# Fitting a minibinder to a reverse transcriptase-like protein

How can a small helical protein cover a surface where greasy side chains lie among charges and exposed backbone? This site on a reverse transcriptase-like protein from Carnobacteriaceae poses that problem: burying carbon is favorable, but polar groups that lose water need new partners.

Target sequence: MIKMYIDAACSIPPQRIGIGIVIYKDKQQQQLSIPLNKALNNHEAEYEAIYQGLCYLIEKELHHDIVLIYSDSKVVVTALNRKSAKNSWQQPYLDKILPLLNQLHHYYIEWFSDKENKMPDILAKRALTLRE

Starting binder: SATDRGIEVNRLILAYEPDDLEELRGLARRQLRAVSRGDVDRRRQLRSLIRVIDRAIPEYRRANQ

The predicted pose of the binder on its target:
């Protein structure tokens, strides 16, 4: 069973995002801090973070197990579970994320409170200090 | 196919500890409230997972008495 916790942070002024990812497998964890030079708002940044996390899981061949995906964005979690979104700006993110979810045989997407796990936020903020 | 995925998940969870099975069952029940009612295949997969876990937990406890 794979558990992936995801968060994103936006720079001030908005020029960059930091992506934080924690992957738990077999009582071990992998921690990722990924800087991106994109001027995204908080909701867009969360979508981008999930996209990057899924790309990582597939690249590392971790997608053959049951995958639990955790995000602290209710907007993103709701849209991905419904496979639809209310706002047109969300559709490009659904279009690139849903095909990756289809490559996972067994996945579940759930909201989490930052009180349950603070590590993704720490990693996302750390990523803002990294270059490229 | 939905049948092949059901068989695959049954094999995967046989190696899971009871605490992980309970966590996954709780998550699957919450997911039934989050997934679109029109997503018939997704909802069937979730219900099947709950049934498999419900059977596996008592069998594990009996085997370890």
């Amino acid at each position: 069973m794979i558990k992936m916790y995801i968060d994103a942070a936006c720079s001030i002024p908005p020029q960059r995002i930091g992506i934080g990812i924690v992957i738990y497998k077999d009582k071990q964890q992998q921690q990722l801090s990924i800087p991106l030079n994109k001027a995204l708002n908080n909701h867009e940044a969360e979508y981008e973070a999930i996209y990057q996390g899924l790309c990582y899981l597939i690249e590392k061949e971790l997608h053959h197990d049951i995958v639990l995906i955790y995000s602290d964005s209710k907007v993103v979690v709701t849209a991905l579970n419904r496979k639809s979104a209310k706002n047109s700006w969300q559709q490009p993110y659904l279009d690139k994320i849903l095909p990756l979810l289809n490559q996972l045989h067994h996945y579940y997407i759930e909201w989490f409170s930052d009180k349950e796990n603070k590590m993704p936020d720490i990693l996302a903020k750390r990523a803002l200090t990294l270059r490229e | 196919s939905a049948t092949d995925r059901g068989i695959e998940v049954n094999r995967l969870i046989l190696a899971y500890e009871p605490d992980d099975l309970e966590e996954l069952r709780g998550l699957a029940r919450r997911q039934l409230r989050a997934v679109s009612r029109g997503d018939v295949d997704r909802r069937r997969q979730l219900r099947s997972l709950i049934r498999v876990i419900d059977r596996a937990i008592p069998e594990y406890r009996r085997a370890n008495q």

Every structure and binding outcome here comes from computation rather than measurement. Each step mutates the baseline, the best design so far. Residues belong to the binder unless marked as the target's.

## Step 1: Asparagine in place of Gln31, phenylalanine in place of Gln45

Problem: Do these mutations cost us any binding?

Solution: No, predicted binding improves, and we keep both. The shorter Asn31 preserves contact with target Tyr108 and a hydrogen bond to the target's Ile109 backbone, adding another to target Glu110. Phe45 meets target His106, whereas glutamine had no steady partner. Either mutation could be responsible.

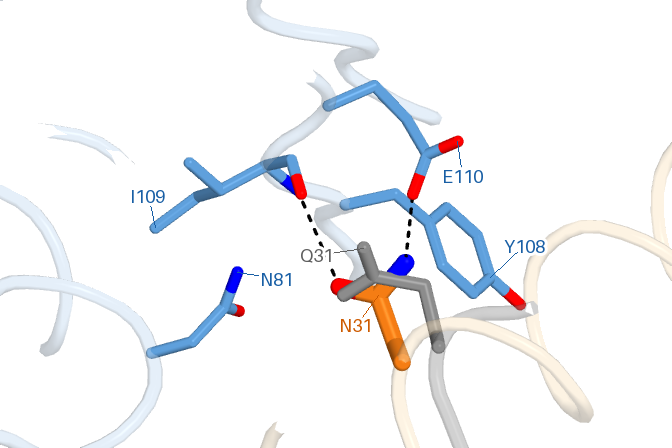
Asparagine (orange) in place of Gln31 (gray), with target Tyr108, Ile109 and Glu110 (blue). Throughout, dashed lines are the polar contacts of just the one model drawn; the text goes by what most predictions agree on, which may be fewer bonds.

## Step 2: Leucine in place of Glu23, tyrosine in place of Arg30

Problem: Where does this variant land relative to the baseline?

Solution: Far below it in the prediction, with no reliable bound arrangement. Glu23 and Arg30 form salt bridges with target Lys3 and Glu110, respectively. Neutral replacements cannot, which plausibly explains the loss.

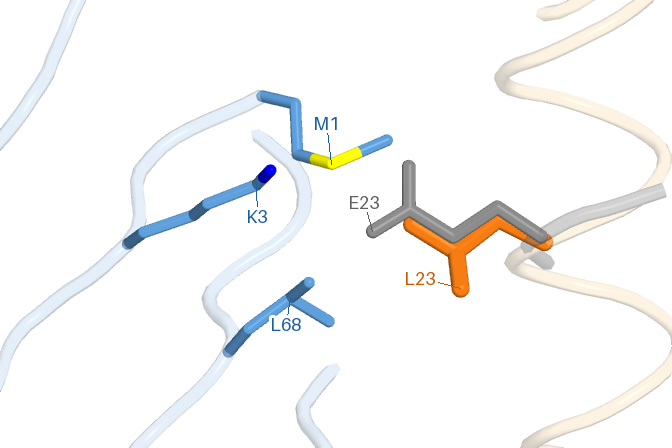
Leucine in place of Glu23, with target Met1, Lys3 and Leu68.

## Step 3: Glycine in place of Leu24, methionine in place of Asn31

Problem: Is this pair likely to make the binder stickier?

Solution: No, it is predicted to be far less sticky, and its placement is uncertain. Glycine removes the side chain covering target Met1 and Ile66 and may loosen the second helix. Methionine cannot reproduce asparagine's hydrogen bonds.

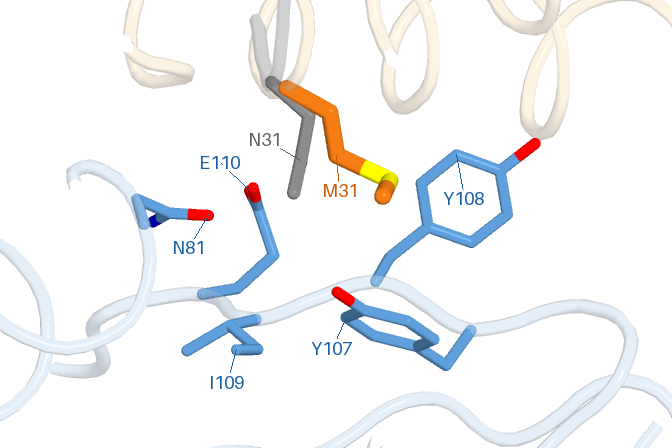
Methionine in place of Asn31, overlaid on the earlier pose, with target Tyr108, Ile109 and Glu110.

## Step 4: Glycine in place of Leu24, histidine in place of Arg42

Problem: Does this combination cost us anything?

Solution: Yes, much predicted binding is lost, and no convincing complex emerges. Histidine may be too short for arginine's hydrogen bond to the target's Tyr107 backbone. Gly24 is again a suspect, though we have not seen it alone.

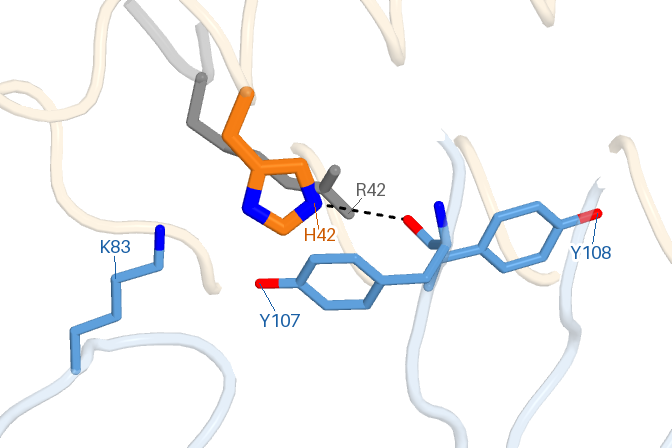
Histidine in place of Arg42, with target Lys83, Tyr107 and Tyr108.

## Step 5: Alanine in place of Leu27

Problem: Where does the alanine variant land?

Solution: Above the baseline in predicted binding, so we adopt it. Leucine touches target Leu68, Tyr108 and Glu110; alanine here touches only the tyrosine. Meanwhile, Tyr16 gains a hydrogen bond to target Asp65. A smaller side chain may let the helices settle more comfortably.

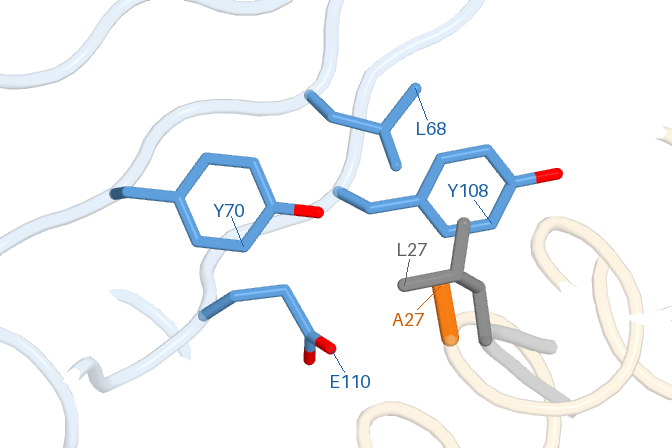
Alanine in place of Leu27, with target Leu68, Tyr108 and Glu110.

## Step 6: Leucine in place of Tyr16, alanine in place of Val35

Problem: Should we expect a stickier binder?

Solution: Yes, by prediction, and both mutations stay. Leu16 retains target Met1 but gives up tyrosine's contacts with target Asp65 and Ile66. Position 35 only grazes target Asn81 either way. The benefit may be indirect, since Asp20 gains a salt bridge to target Lys3.

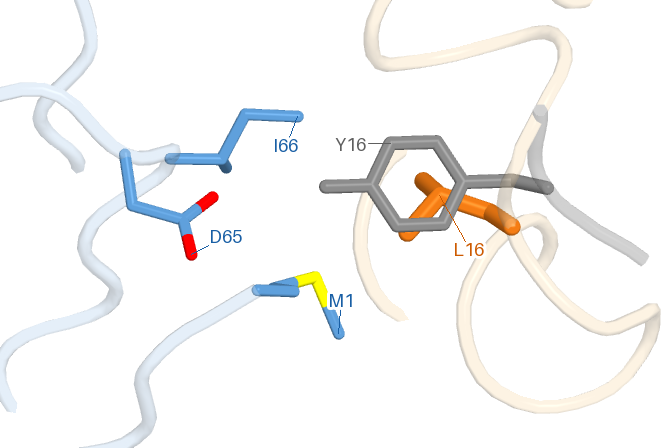
Leucine in place of Tyr16, with target Met1, Asp65 and Ile66.

## Step 7: Leucine in place of Val9, lysine in place of Leu14

Problem: Do we sacrifice binding here?

Solution: No, modelled binding rises, and this becomes the baseline. Valine touches target His106, while the longer leucine also reaches target Ile66, plausibly burying more greasy surface. Position 14 has no steady partner before or after, but we cannot exclude a contribution.

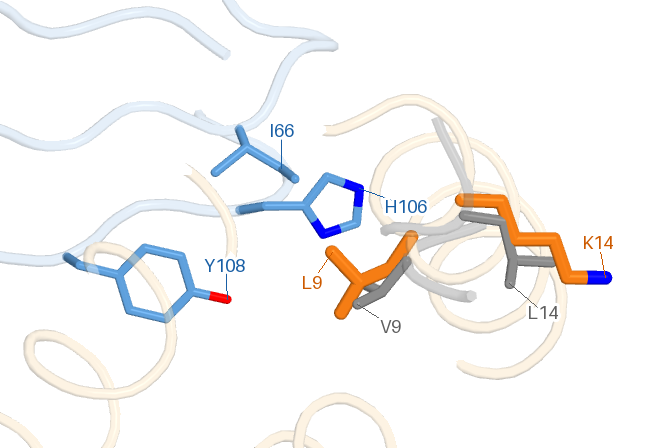
Leucine in place of Val9 and lysine in place of Leu14, with target Ile66, His106 and Tyr108.

## Step 8: Glycine in place of Asn10

Problem: Where does this mutation leave us?

Solution: On par in the prediction, so the baseline stands. Neither residue steadily engages the target, which may explain the tolerance.

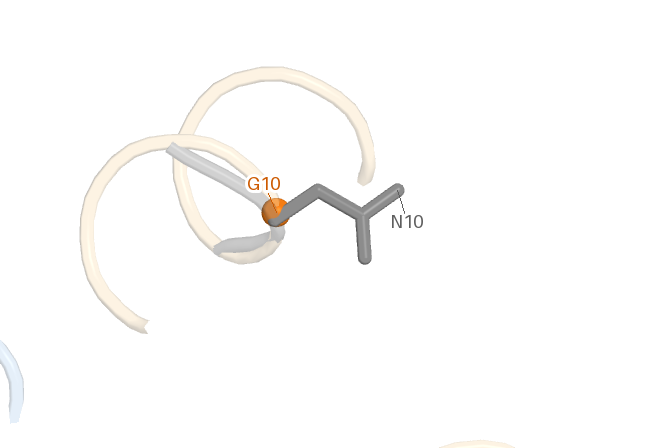
Glycine in place of Asn10, with no target residue close enough to draw.

## Step 9: Glycine in place of Asn10, glutamine in place of Val52

Problem: Is this pairing likely to be stickier?

Solution: No, expected binding is about the same, and we keep neither. Position 52, like position 10, makes no lasting target contact with either side chain.

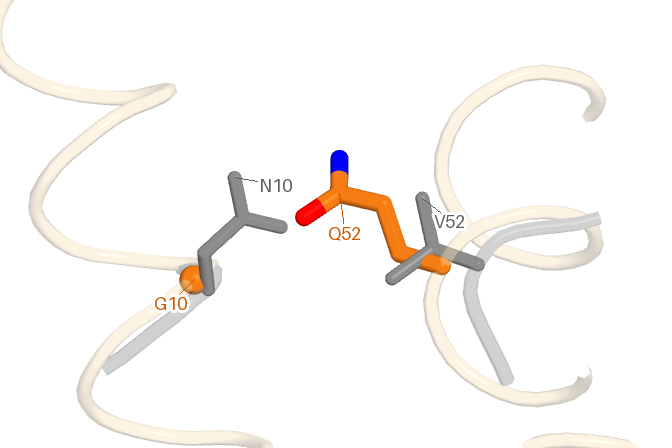
Glycine in place of Asn10 and glutamine in place of Val52, with no target residue nearby.

## Step 10: Leucine in place of Pro18, alanine in place of Leu49

Problem: Is there a price in binding?

Solution: No, we gain predicted binding and carry both forward. Ala49 largely gives up leucine's contact with target Tyr108, while Arg5 and Glu8 gain packing against target His106. Position 18 stays off the interface. Replacing proline might alter the second helix, but the mutated residues' contacts do not explain the gain.

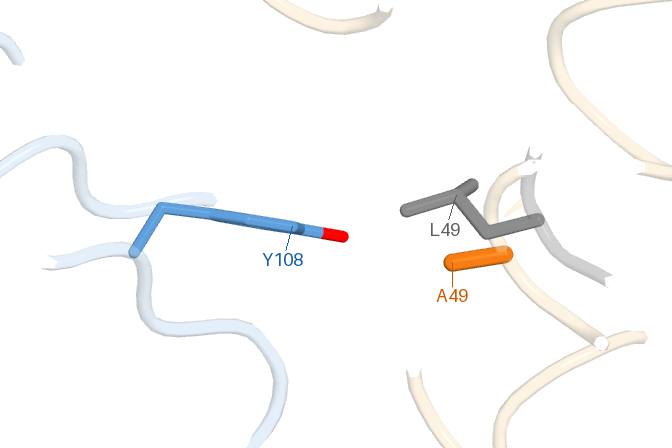
Alanine in place of Leu49, with target Tyr108.

## Step 11: Glutamine in place of both Arg5 and Asn31

Problem: Where does this variant sit against the baseline?

Solution: Below it, as computed. Gln5 loses arginine's hydrogen bond to target His105 and only brushes target His106. Gln31 keeps asparagine's hydrogen bonds and adds packing, yet its extra length may displace neighbors: Ala34 loses target Asn81.

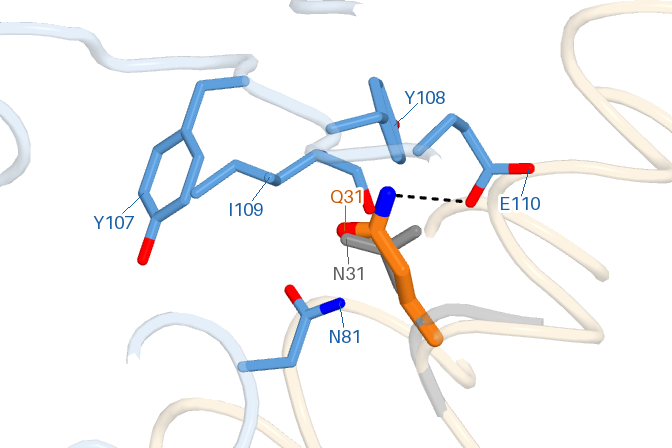
Glutamine in place of Asn31, with target Asn81, Tyr108, Ile109 and Glu110.

## Step 12: Threonine in place of Ala27, glycine in place of Phe45

Problem: Are these mutations likely to tighten the grip?

Solution: No, the predicted grip is far weaker, with no trustworthy docking. Branched threonine may crowd target Tyr108 and Glu110, while glycine removes the ring lying against target His106 and Tyr108. Both are also poorer helix formers.

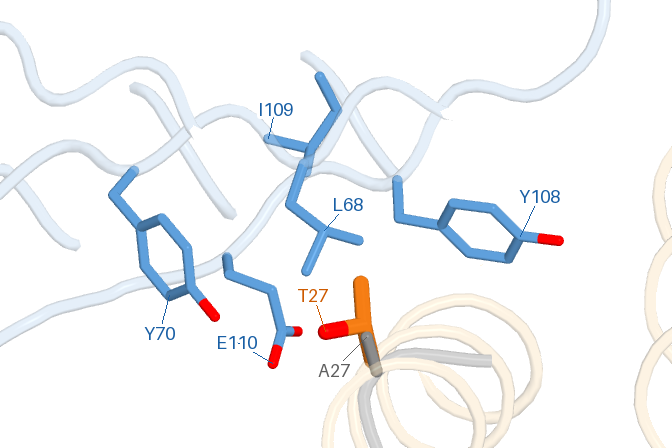
Threonine in place of Ala27, overlaid on the earlier pose, with target Leu68, Tyr108 and Glu110.

## Step 13: Asparagine in place of Arg5, leucine in place of Ile13

Problem: Does this exchange cost us binding?

Solution: No, predicted binding holds, and the baseline stays. Asn5 loses the hydrogen bond to target His105, and position 13 still only skims target Ile66. Arg5 thus looks dispensable, shifting suspicion in step 11 toward Gln31.

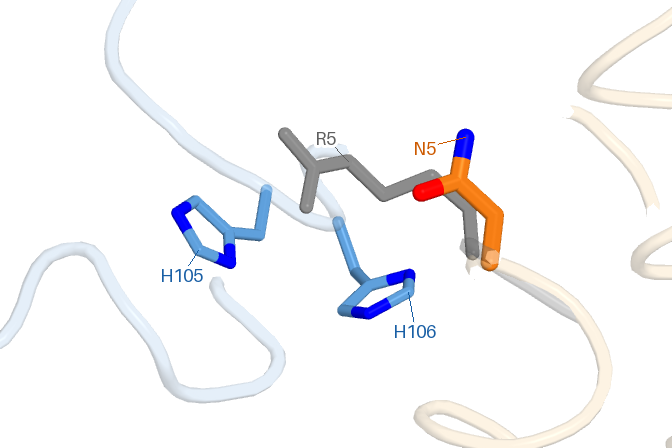
Asparagine in place of Arg5, with target His105 and His106.

## Step 14: Valine in place of Leu9, glutamine in place of Asn31

Problem: Where does restoring these starting residues put us?

Solution: Below the baseline in modelled binding. Valine no longer reaches target Ile66, and Glu8 loses its hydrogen bonds to target His105 and His106. Gln31 again adds packing in a losing variant, so extra contact need not mean a better fit.

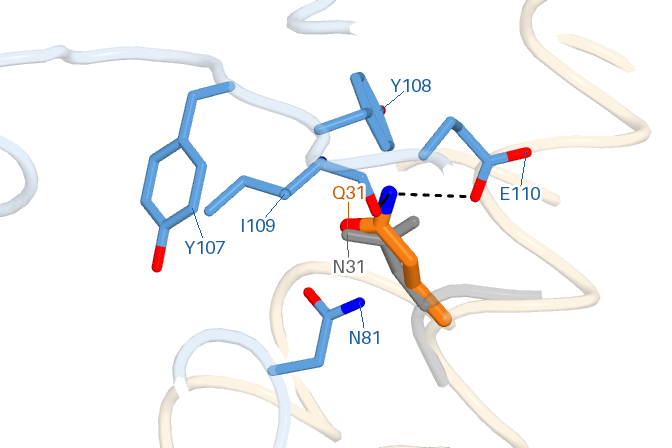
Glutamine in place of Asn31, with target Asn81, Tyr108 and Ile109.

## Step 15: Leucine in place of Glu8, aspartate in place of Glu23

Problem: Is the binder likely to become stickier?

Solution: No, it is predicted to be less sticky. Leu8 touches target His105 and His106 but cannot hydrogen-bond as glutamate does. The shorter Asp23 keeps the salt bridge to target Lys3 while losing target Leu68 and Tyr70. Either loss could matter.

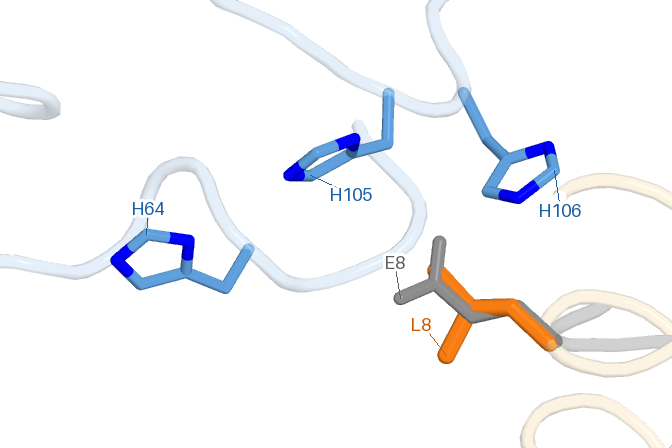
Leucine in place of Glu8, with target His64, His105 and His106.

## Step 16: Serine in place of Leu9, glutamine in place of Ala28

Problem: Do these mutations cost us anything?

Solution: Yes, computed binding falls sharply, leaving no dependable placement. Small, polar serine probably cannot cover target Ile66 and His106 as leucine does, and glutamine may not fit where alanine meets target Tyr108.

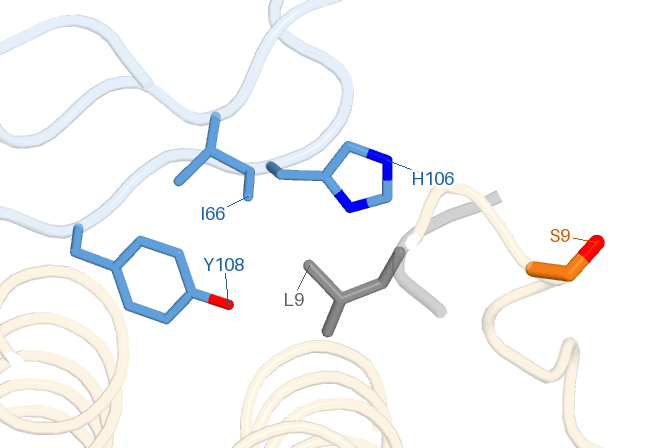
Serine in place of Leu9, overlaid on the earlier pose, with target Ile66, His106 and Tyr108.

## What this target wants

The best design comes from step 10 and includes the mutations of steps 1, 5, 6 and 7. It is predicted to bind far better than the start, with a confidently modelled interface.

Final binder: SATDRGIELNRLIKALELDDLEELRGAARRNLRAASRGDVDRRRFLRSAIRVIDRAIPEYRRANQ

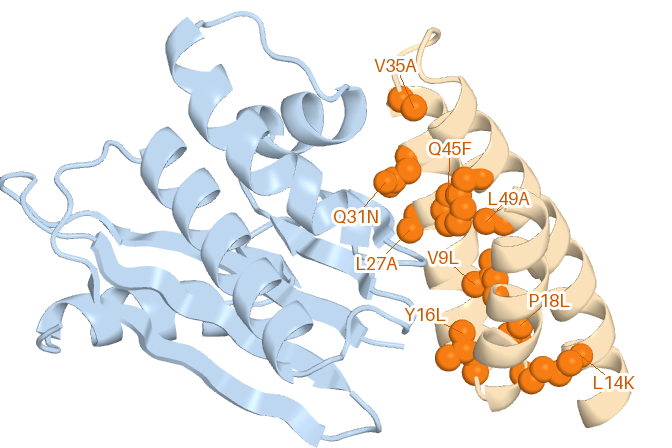
The final complex, with the target pale blue, the binder pale orange and changed side chains as orange spheres.

The predictions favor a nonpolar center: Leu9 and Leu24 over target Ile66, Phe45 and Leu46 against target Tyr108, and small alanines at 27 and 28 beside that ring.

Around it, they favor polar partners of suitable length: Glu8 for target His105 and His106, Asp20 and Glu23 for target Lys3, and Arg30 for target Glu110. Asn31 and Arg42 hydrogen-bond to the target's backbone.

They disfavor glycine at 24 or 45, shorter side chains at 9, extra bulk at 27, 28 or 31, and neutral replacements at 8, 23 or 30. Most of these warnings come from paired mutations, so individual blame remains an inference; only the preference for alanine over leucine at 27 is isolated.